Mutating a minibinder against a RimI-like enzyme

The target was the ribosomal protein S18 acetylase RimI-like enzyme from Xanthomonadaceae.

Target sequence: MTLTLRRATLADADALSAIAVATYTETFGDSYPPQDLREFLDRHYAVEPQRRELADPRNAAWLLEDGGRAVGYLAAGPNGLPHAEASEGDIELKRLYLLASHQSGGHGARLMDVFLAWLDQPRRRTLWVGVWSENLGAQRFYARYGCSKVGEYDFPVGDSVDREFILRRA

Starting binder: MEELIEFYEYIKDSDLSDEEYHKLYLEFIKRVHVFLEKEKASGSPEKAEELKKLFDKLIIELYMSYRRFSIN

The two are predicted to dock like this:
């Protein structure tokens, strides 16, 4: 068993698609009607959307692999979170997910550390993170890296609304 | 307020590059913030909160469109 962490390239579009689908389904599969989940996954996490994302030099992604199999990933790119102080050059951590089998081993921190090393070169860039208001664990995790709440917004989910917190590391 | 709605409609309806869309989207958010701060200072907190809910919905609509361009 050998864990490796590496930056994803265009050649990794299939692997990134597979782990994104697997982690999203594992995390949110019971939160949506099955048809809506399938349509979302096909639109956003299929191979071609992931290839286009990897081709854009403003984006970055990393894979955590166990014995050559992807078990987690991080994806980042230009900030889209709705905050009045956001600037065009700011970066959003878009996704950070691990399969349940690999949670609790400090692997989220490993992905975060590599991401921050990239983010801060050659100059420190502002980081934005969106997090569900009820996900206290994720909030504590990001706080360890200097992310603090600077805003919030409501995100519609079917007939309900999720309150999202906007975190920033300046 | 009418200028903000027109700006939203321009962003939503125009054929913009991803970069142009992103820039105008961020500018819209800044202008909404300034408007809401003025409403809080000169009006009731309840009115300002109602307006915030309205503009938050418009911002989310633009965010969802931007996210598709960024992912797609």
């Amino acid at each position: 068993m050998t864990l490796t962490l590496r930056r994803a390239t265009l050649a990794d579009a299939d692997a990134l698609s597979a782990i994104a689908v697997a982690t999203y389904t594992e995390t949110f599969g019971d939160s949506y009607p099955p048809q809506d989940l399938r349509e979302f996954l096909d639109r956003h996490y299929a191979v071609e959307p992931q290839r286009r994302e990897l081709a854009d030099p403003r984006n970055a992604a990393w894979l955590l692999e166990d014995g050559g199999r992807a078990v987690g990933y991080l994806a980042a790119g230009p900030n889209g979170l709705p905050h009045a102080e956001a600037s065009e050059g700011d970066i959003e951590l878009k996704r950070l997910y691990l399969l349940a089998s690999h949670q609790s081993g400090g692997h989220g921190a490993r992905l975060m550390d590599v991401f921050l090393a990239w983010l801060d070169q050659p100059r420190r860039r502002t980081l934005w993170v969106g997090v569900w208001s009820e996900n206290l664990g994720a909030q504590r995790f990001y706080a360890r890296y200097g992310c603090s709440k600077v805003g919030e917004y409501d995100f519609p989910v079917g007939d309900s609304v999720d309150r999202e917190f906007i975190l920033r590391r300046a | 307020m009418e200028e903000l709605i027109e700006f939203y409609e321009y962003i939503k309806d125009s054929d913009l590059s991803d970069e142009e869309y992103h820039k105008l989207y961020l500018e819209f958010i800044k202008r909404v913030h300034v408007f809401l701060e003025k409403e809080k200072a000169s009006g009731s907190p309840e009115k300002a909160e109602e307006l915030k809910k309205l503009f938050d919905k418009l911002i989310i609509e633009l965010y969802m469109s931007y996210r598709r361009f960024s992912i797609n």

Every structure and binding outcome described here came from computation rather than experiment.

1. The starting binder was the first template, meaning the best design so far. Tyr66→Asn changed a loop residue that rested against target Gly80. Computed binding was essentially unaltered, and the template stayed. Asn66 made no lasting contact and the binder shifted, which suggested that the ring was dispensable.

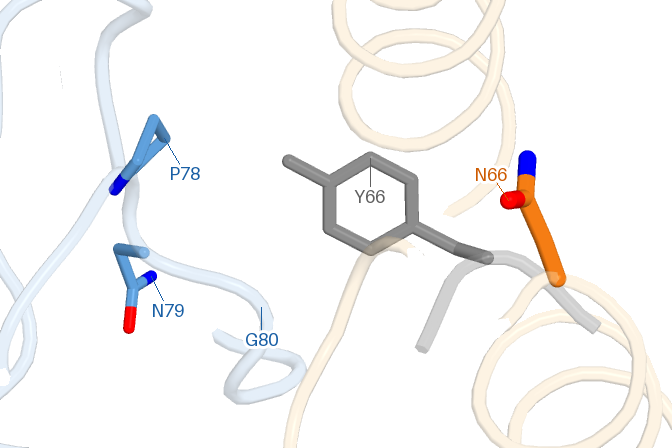
Tyr66→Asn, with the old side chain gray, the new one orange, and target Pro78, Asn79 and Gly80 blue. Here and below, any dashes link polar atoms that lie close in one sampled model; a bond that most other predictions lack is treated as absent in the text.

2. Glu19→Arg + Tyr25→Val + Ile29→Leu altered helix 2. Glu19 had grazed target Arg58 and Glu88, Tyr25 had hydrogen-bonded to the backbone of target Gly80, and Ile29 had covered target Pro82, His83 and Ala84. Carrying these mutations, the binder was predicted to attach less firmly, and they were dropped. It could not be placed reliably. Valine's inability to form the tyrosine's hydrogen bond was one possible cause among several.

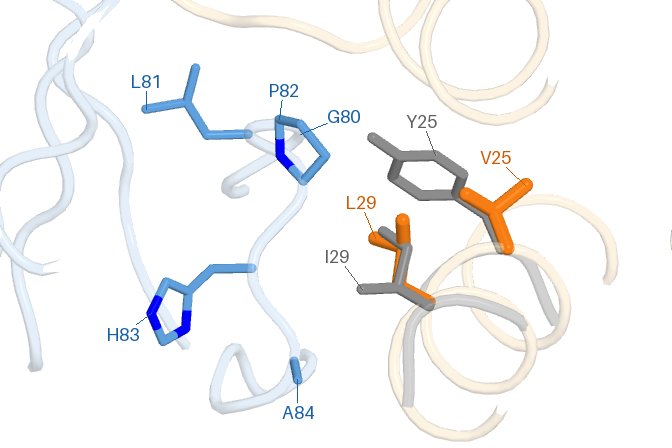
Ile29→Leu and Tyr25→Val, overlaid on the template's pose, near target Gly80 to Ala84.

3. Tyr25→Lys replaced only the ring that lay against and hydrogen-bonded to target Gly80. In this variant, the modelled association was weaker than in the template, which was retained. No dependable pose emerged, but a flexible, charged chain was probably a poor substitute for a flat ring presenting a hydroxyl to the target's backbone.

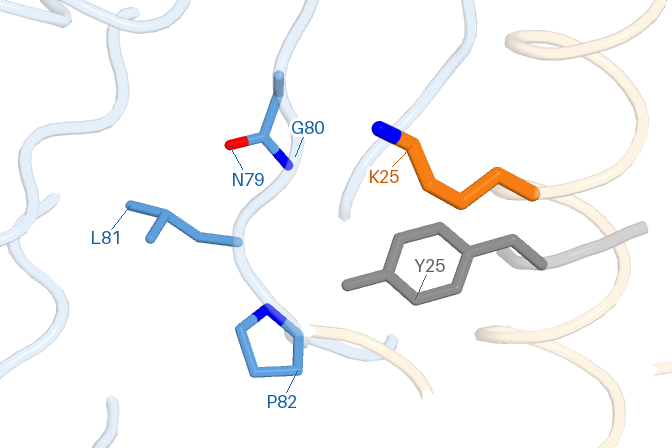
Tyr25→Lys near target Asn79, Gly80, Leu81 and Pro82.

4. Asn72→His changed the binder's last residue, which had brushed target Arg52. The binder was predicted to be on par with the template and was not adopted. His72 formed a backbone hydrogen bond with target Tyr45, which apparently added little.

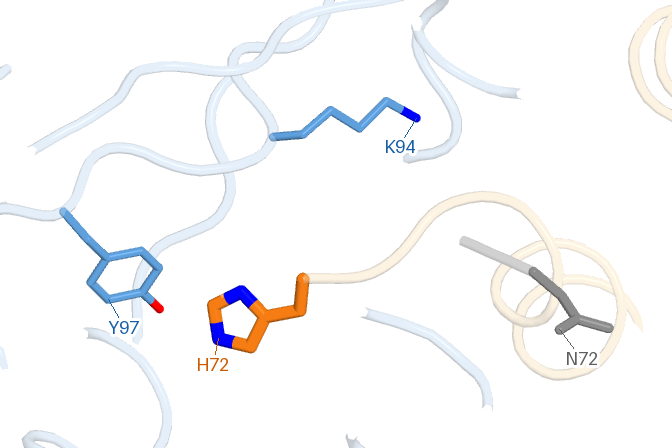
Asn72→His near target Lys94 and Tyr97, with the old binder overlaid on the new pose.

5. Lys23→Val + Tyr25→Arg + His33→Asn replaced helix 2 residues that touched target Glu88, Gly80 and Ala84, respectively. Much weaker binding was computed, and the set was discarded. The binder's placement was uncertain. Loss of Tyr25 plausibly contributed, given design 3, although the mutations' effects could not be separated.

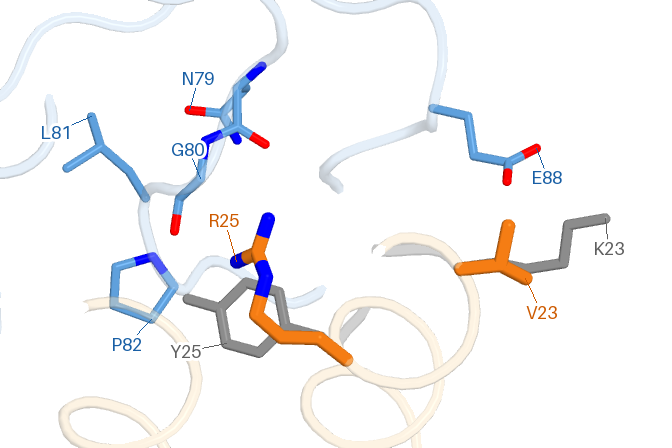
Tyr25→Arg and Lys23→Val, overlaid on the template's pose, near target Asn79 to Pro82 and Glu88.

6. Tyr63→Lys removed a helix 3 ring that leaned on target Gly80 and Leu81. With this mutation the binder was expected to attach more firmly, and it became the template. Lys63 only skimmed target Gly80 and Tyr153, the pose shifted, and binder Tyr66 left Gly80. These contacts did not explain the gain, though a long, flexible chain may have let the binder settle better.

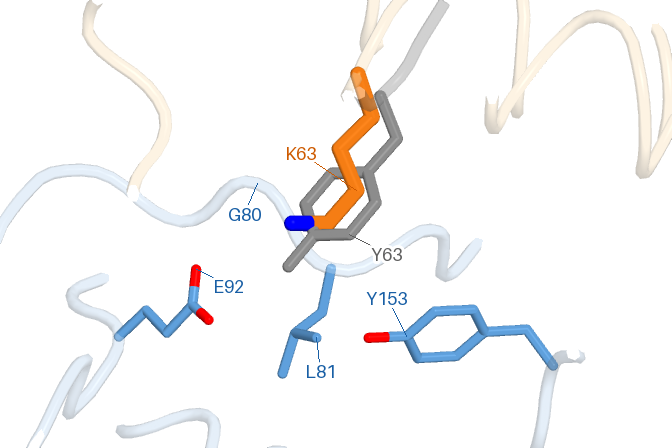
Tyr63→Lys near target Gly80, Leu81, Glu92 and Tyr153.

7. Asn72→Arg changed the terminal residue, by then in faint contact with target Glu92 and Lys94. In this variant, the predicted association was stronger than in the template, and the mutation was carried forward. Arg72 lay against target Phe155 and formed a salt bridge with target Asp162. Its reach and positive charge probably suited this aromatic and acidic patch better than asparagine or histidine could.

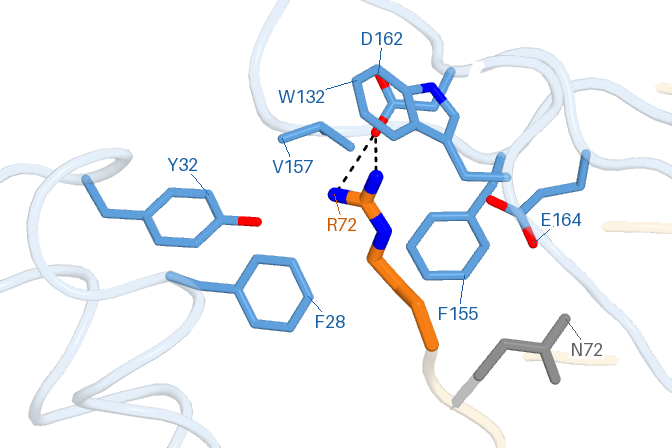
Asn72→Arg among target residues including Trp132, Phe155, Asp162 and Glu164.

8. Lys63→Thr shortened a side chain that, in the new template, rested against target Gly80 and Tyr153. Binding was predicted to be far looser, so lysine stayed. Thr63 met target Pro82 and the binder shifted, bringing its Tyr66 onto target Gly80 and its Arg67 into a salt bridge with target Glu92. Despite these contacts, a short, β-branched residue may have seated helix 3 poorly.

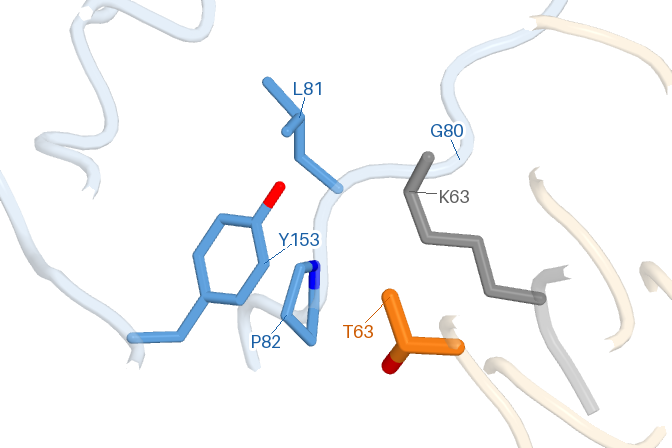
Lys63→Thr near target Gly80, Leu81, Pro82 and Tyr153.

9. Glu19→Arg + Lys30→Asp + Tyr66→Arg altered charges in helix 2 and the terminal loop. Glu19 had grazed target Arg58 and Glu88, Lys30 had contacted target Ala84, and Tyr66 had also brushed Arg58. The computation gave much weaker binding, and the template stood. No trustworthy pose was found. Repulsion between the new arginines and target Arg58 was a possible cause, but no mutation was isolated.

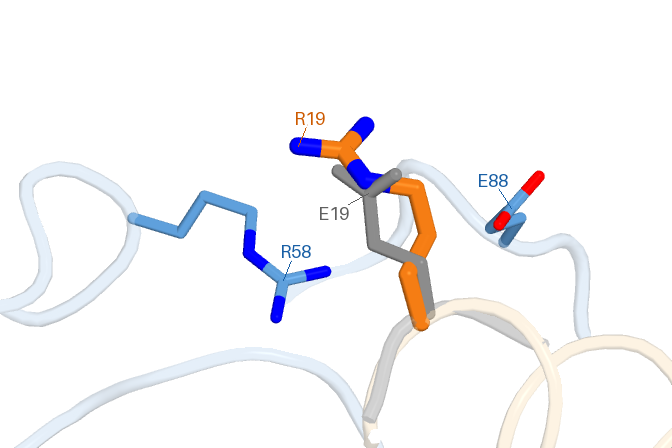
Glu19→Arg, overlaid on the template's pose, near target Arg58 and Glu88.

10. Phe69→Gly removed a loop side chain that had no persistent contact with the target. Carrying it, the binder was predicted to hold less firmly, so phenylalanine was kept. Gly69 also lacked a steady partner, leaving the loss unexplained by contacts. Glycine may have made this part of the loop too mobile.

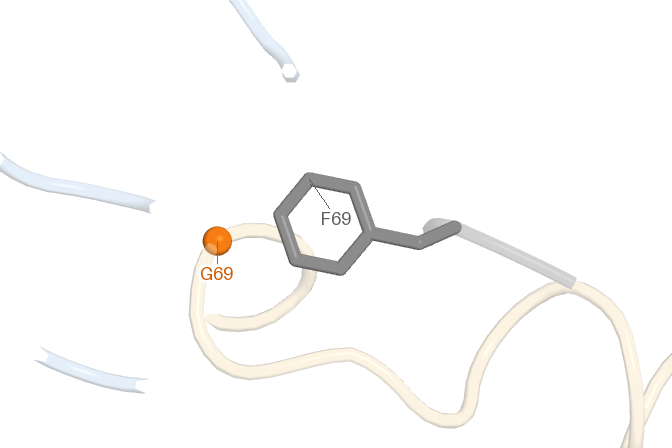
Phe69→Gly, with the old binder overlaid on the new pose.

11. His22→Asn changed a helix 2 residue that hydrogen-bonded to the backbone of target Asn79 and pressed against target Glu88. In this variant, the modelled association was far weaker than in the template, and histidine was retained. The binder had no well-defined position. Although asparagine can form hydrogen bonds, it probably lacked the reach and ring shape needed to serve both partners.

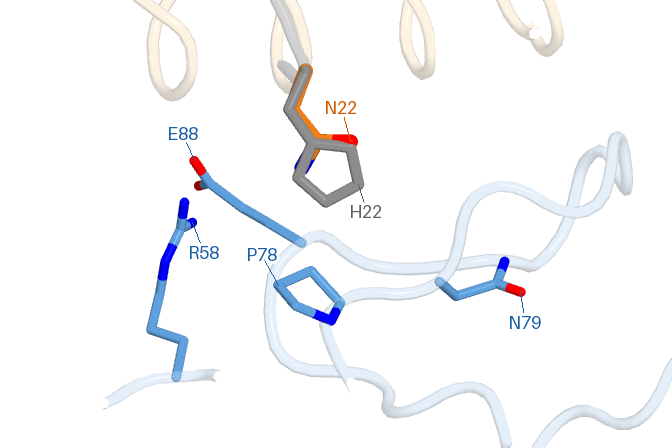
His22→Asn, overlaid on the template's pose, near target Arg58, Pro78, Asn79 and Glu88.

12. Lys23→Arg + Ile60→Met + Ile71→Gly spanned helix 2, helix 3 and the terminal loop. Lys23 had touched target Glu88, Ile60 target Tyr153 and Pro156, and Ile71 target Phe40 and Tyr45. The binder was predicted to be tighter than the template and replaced it. Arg23 and Met60 kept the same partners, while Gly71 only skimmed target Tyr45, Lys94 and Arg95. Binder Glu19 settled against target Arg58, and binder Leu26 lost contact with target Glu88. A more adaptable methionine or a freer turn before Arg72 might have helped, but no single mutation could be credited.

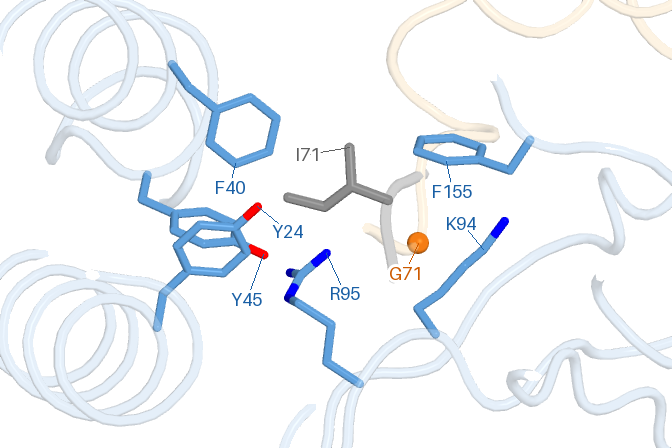
Ile71→Gly near target Tyr24, Phe40, Tyr45, Lys94, Arg95 and Phe155.

13. Ile29→Val + Lys38→Glu + Arg67→Leu trimmed the residue covering target Pro82, His83 and Ala84 and changed two without steady partners. Computed binding was about the same, and the template stayed. Val29 no longer reached Ala84, and Glu38 remained free. Binder Leu67 and Lys63 met target Gly80 as binder Phe69 left it, and Met60 gained target Phe155. The gains and losses may have cancelled.

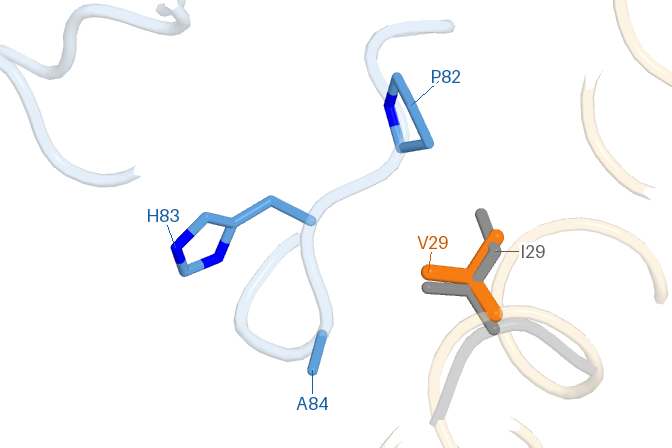
Ile29→Val near target Pro82, His83 and Ala84.

14. Ala41→Lys added a charge at a helix 2 position with no lasting target contact. The binder was expected to attach about as firmly, and the mutation was not kept. Lys41 found no partner either, presumably because it lay outside the interface.

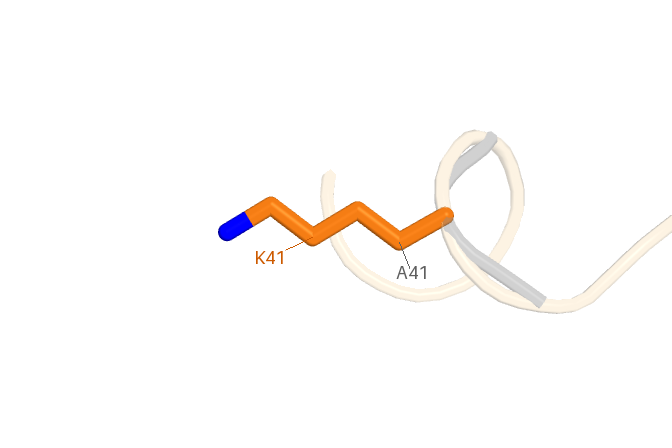
Ala41→Lys on the binder.

15. Lys38→Glu, this time alone, reversed the charge of a helix 2 residue that did not engage the target. The predicted association was about as strong as in the template, which remained. Glu38 made no stable contact, suggesting that charge mattered little here. Binder Arg72 gained a backbone hydrogen bond with target Tyr45 without evident benefit.

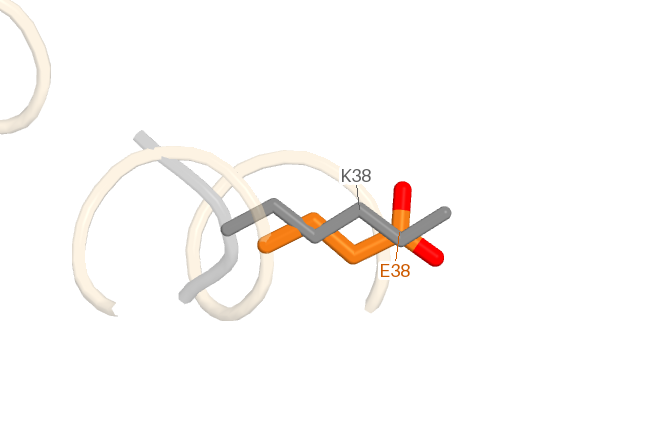
Lys38→Glu on the binder.

16. Asp18→Ser + Glu19→Leu + Met60→Tyr removed two acids from helix 2 and added a ring to helix 3. Asp18 had grazed target Arg58, Glu19 had rested against it, and Met60 had contacted target Tyr153 and Pro156. Binding was predicted to be far looser, and the set was rejected. With no reliable pose, lost attraction to Arg58 and crowding by the tyrosine both remained conjectures.

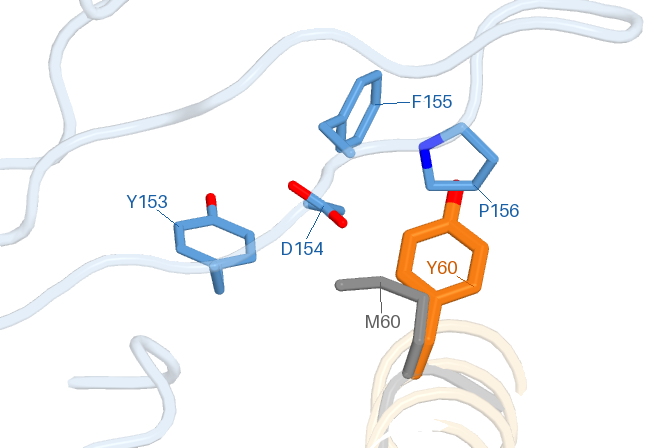
Met60→Tyr, overlaid on the template's pose, near target Tyr153 to Pro156.

The best binder was design 12, which carried Lys23→Arg + Ile60→Met + Tyr63→Lys + Ile71→Gly + Asn72→Arg and was predicted to bind far better than the starting binder.

Final binder: MEELIEFYEYIKDSDLSDEEYHRLYLEFIKRVHVFLEKEKASGSPEKAEELKKLFDKLIMELKMSYRRFSGR

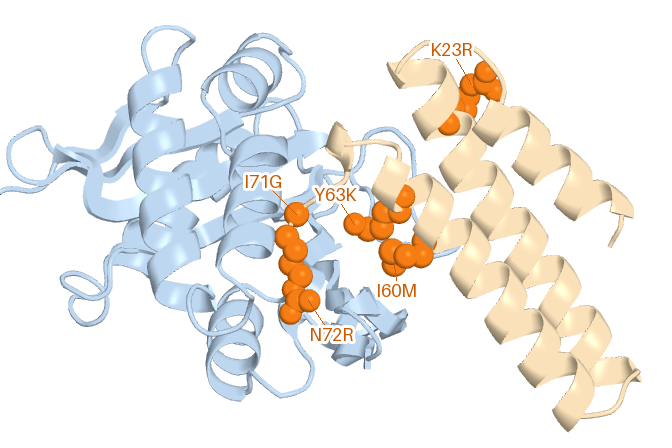
The final complex, with the target pale blue, the binder pale orange and the mutated side chains as orange spheres.

The predictions favored a binder that held the target's Asn79 to Glu88 loop with helix 2. His22 and Tyr25 supplied rings that hydrogen-bonded to the target's backbone, supported by packing from Arg23, Leu26, Ile29, Lys30 and His33, while Glu19 lay against target Arg58. On helix 3, the favored side chains were long and flexible: Lys63 beside target Leu81 and, though never tested singly, Met60 and Met64 on target Tyr153, Phe155 and Pro156.

In the terminal loop, the predictions favored a long, positive Arg72, which in the final model touched target Phe155 and formed salt bridges with target Asp162 and Glu164. Binder Arg68 paired with target Asp56 despite the nearby target Arg58, and both Arg68 and Phe69 made backbone hydrogen bonds with target Lys94. The changes to avoid were loss of the ring at binder position 22 or 25, threonine at 63 and glycine at 69. Replacing Glu19 was also suspect, although it was only tried alongside other mutations.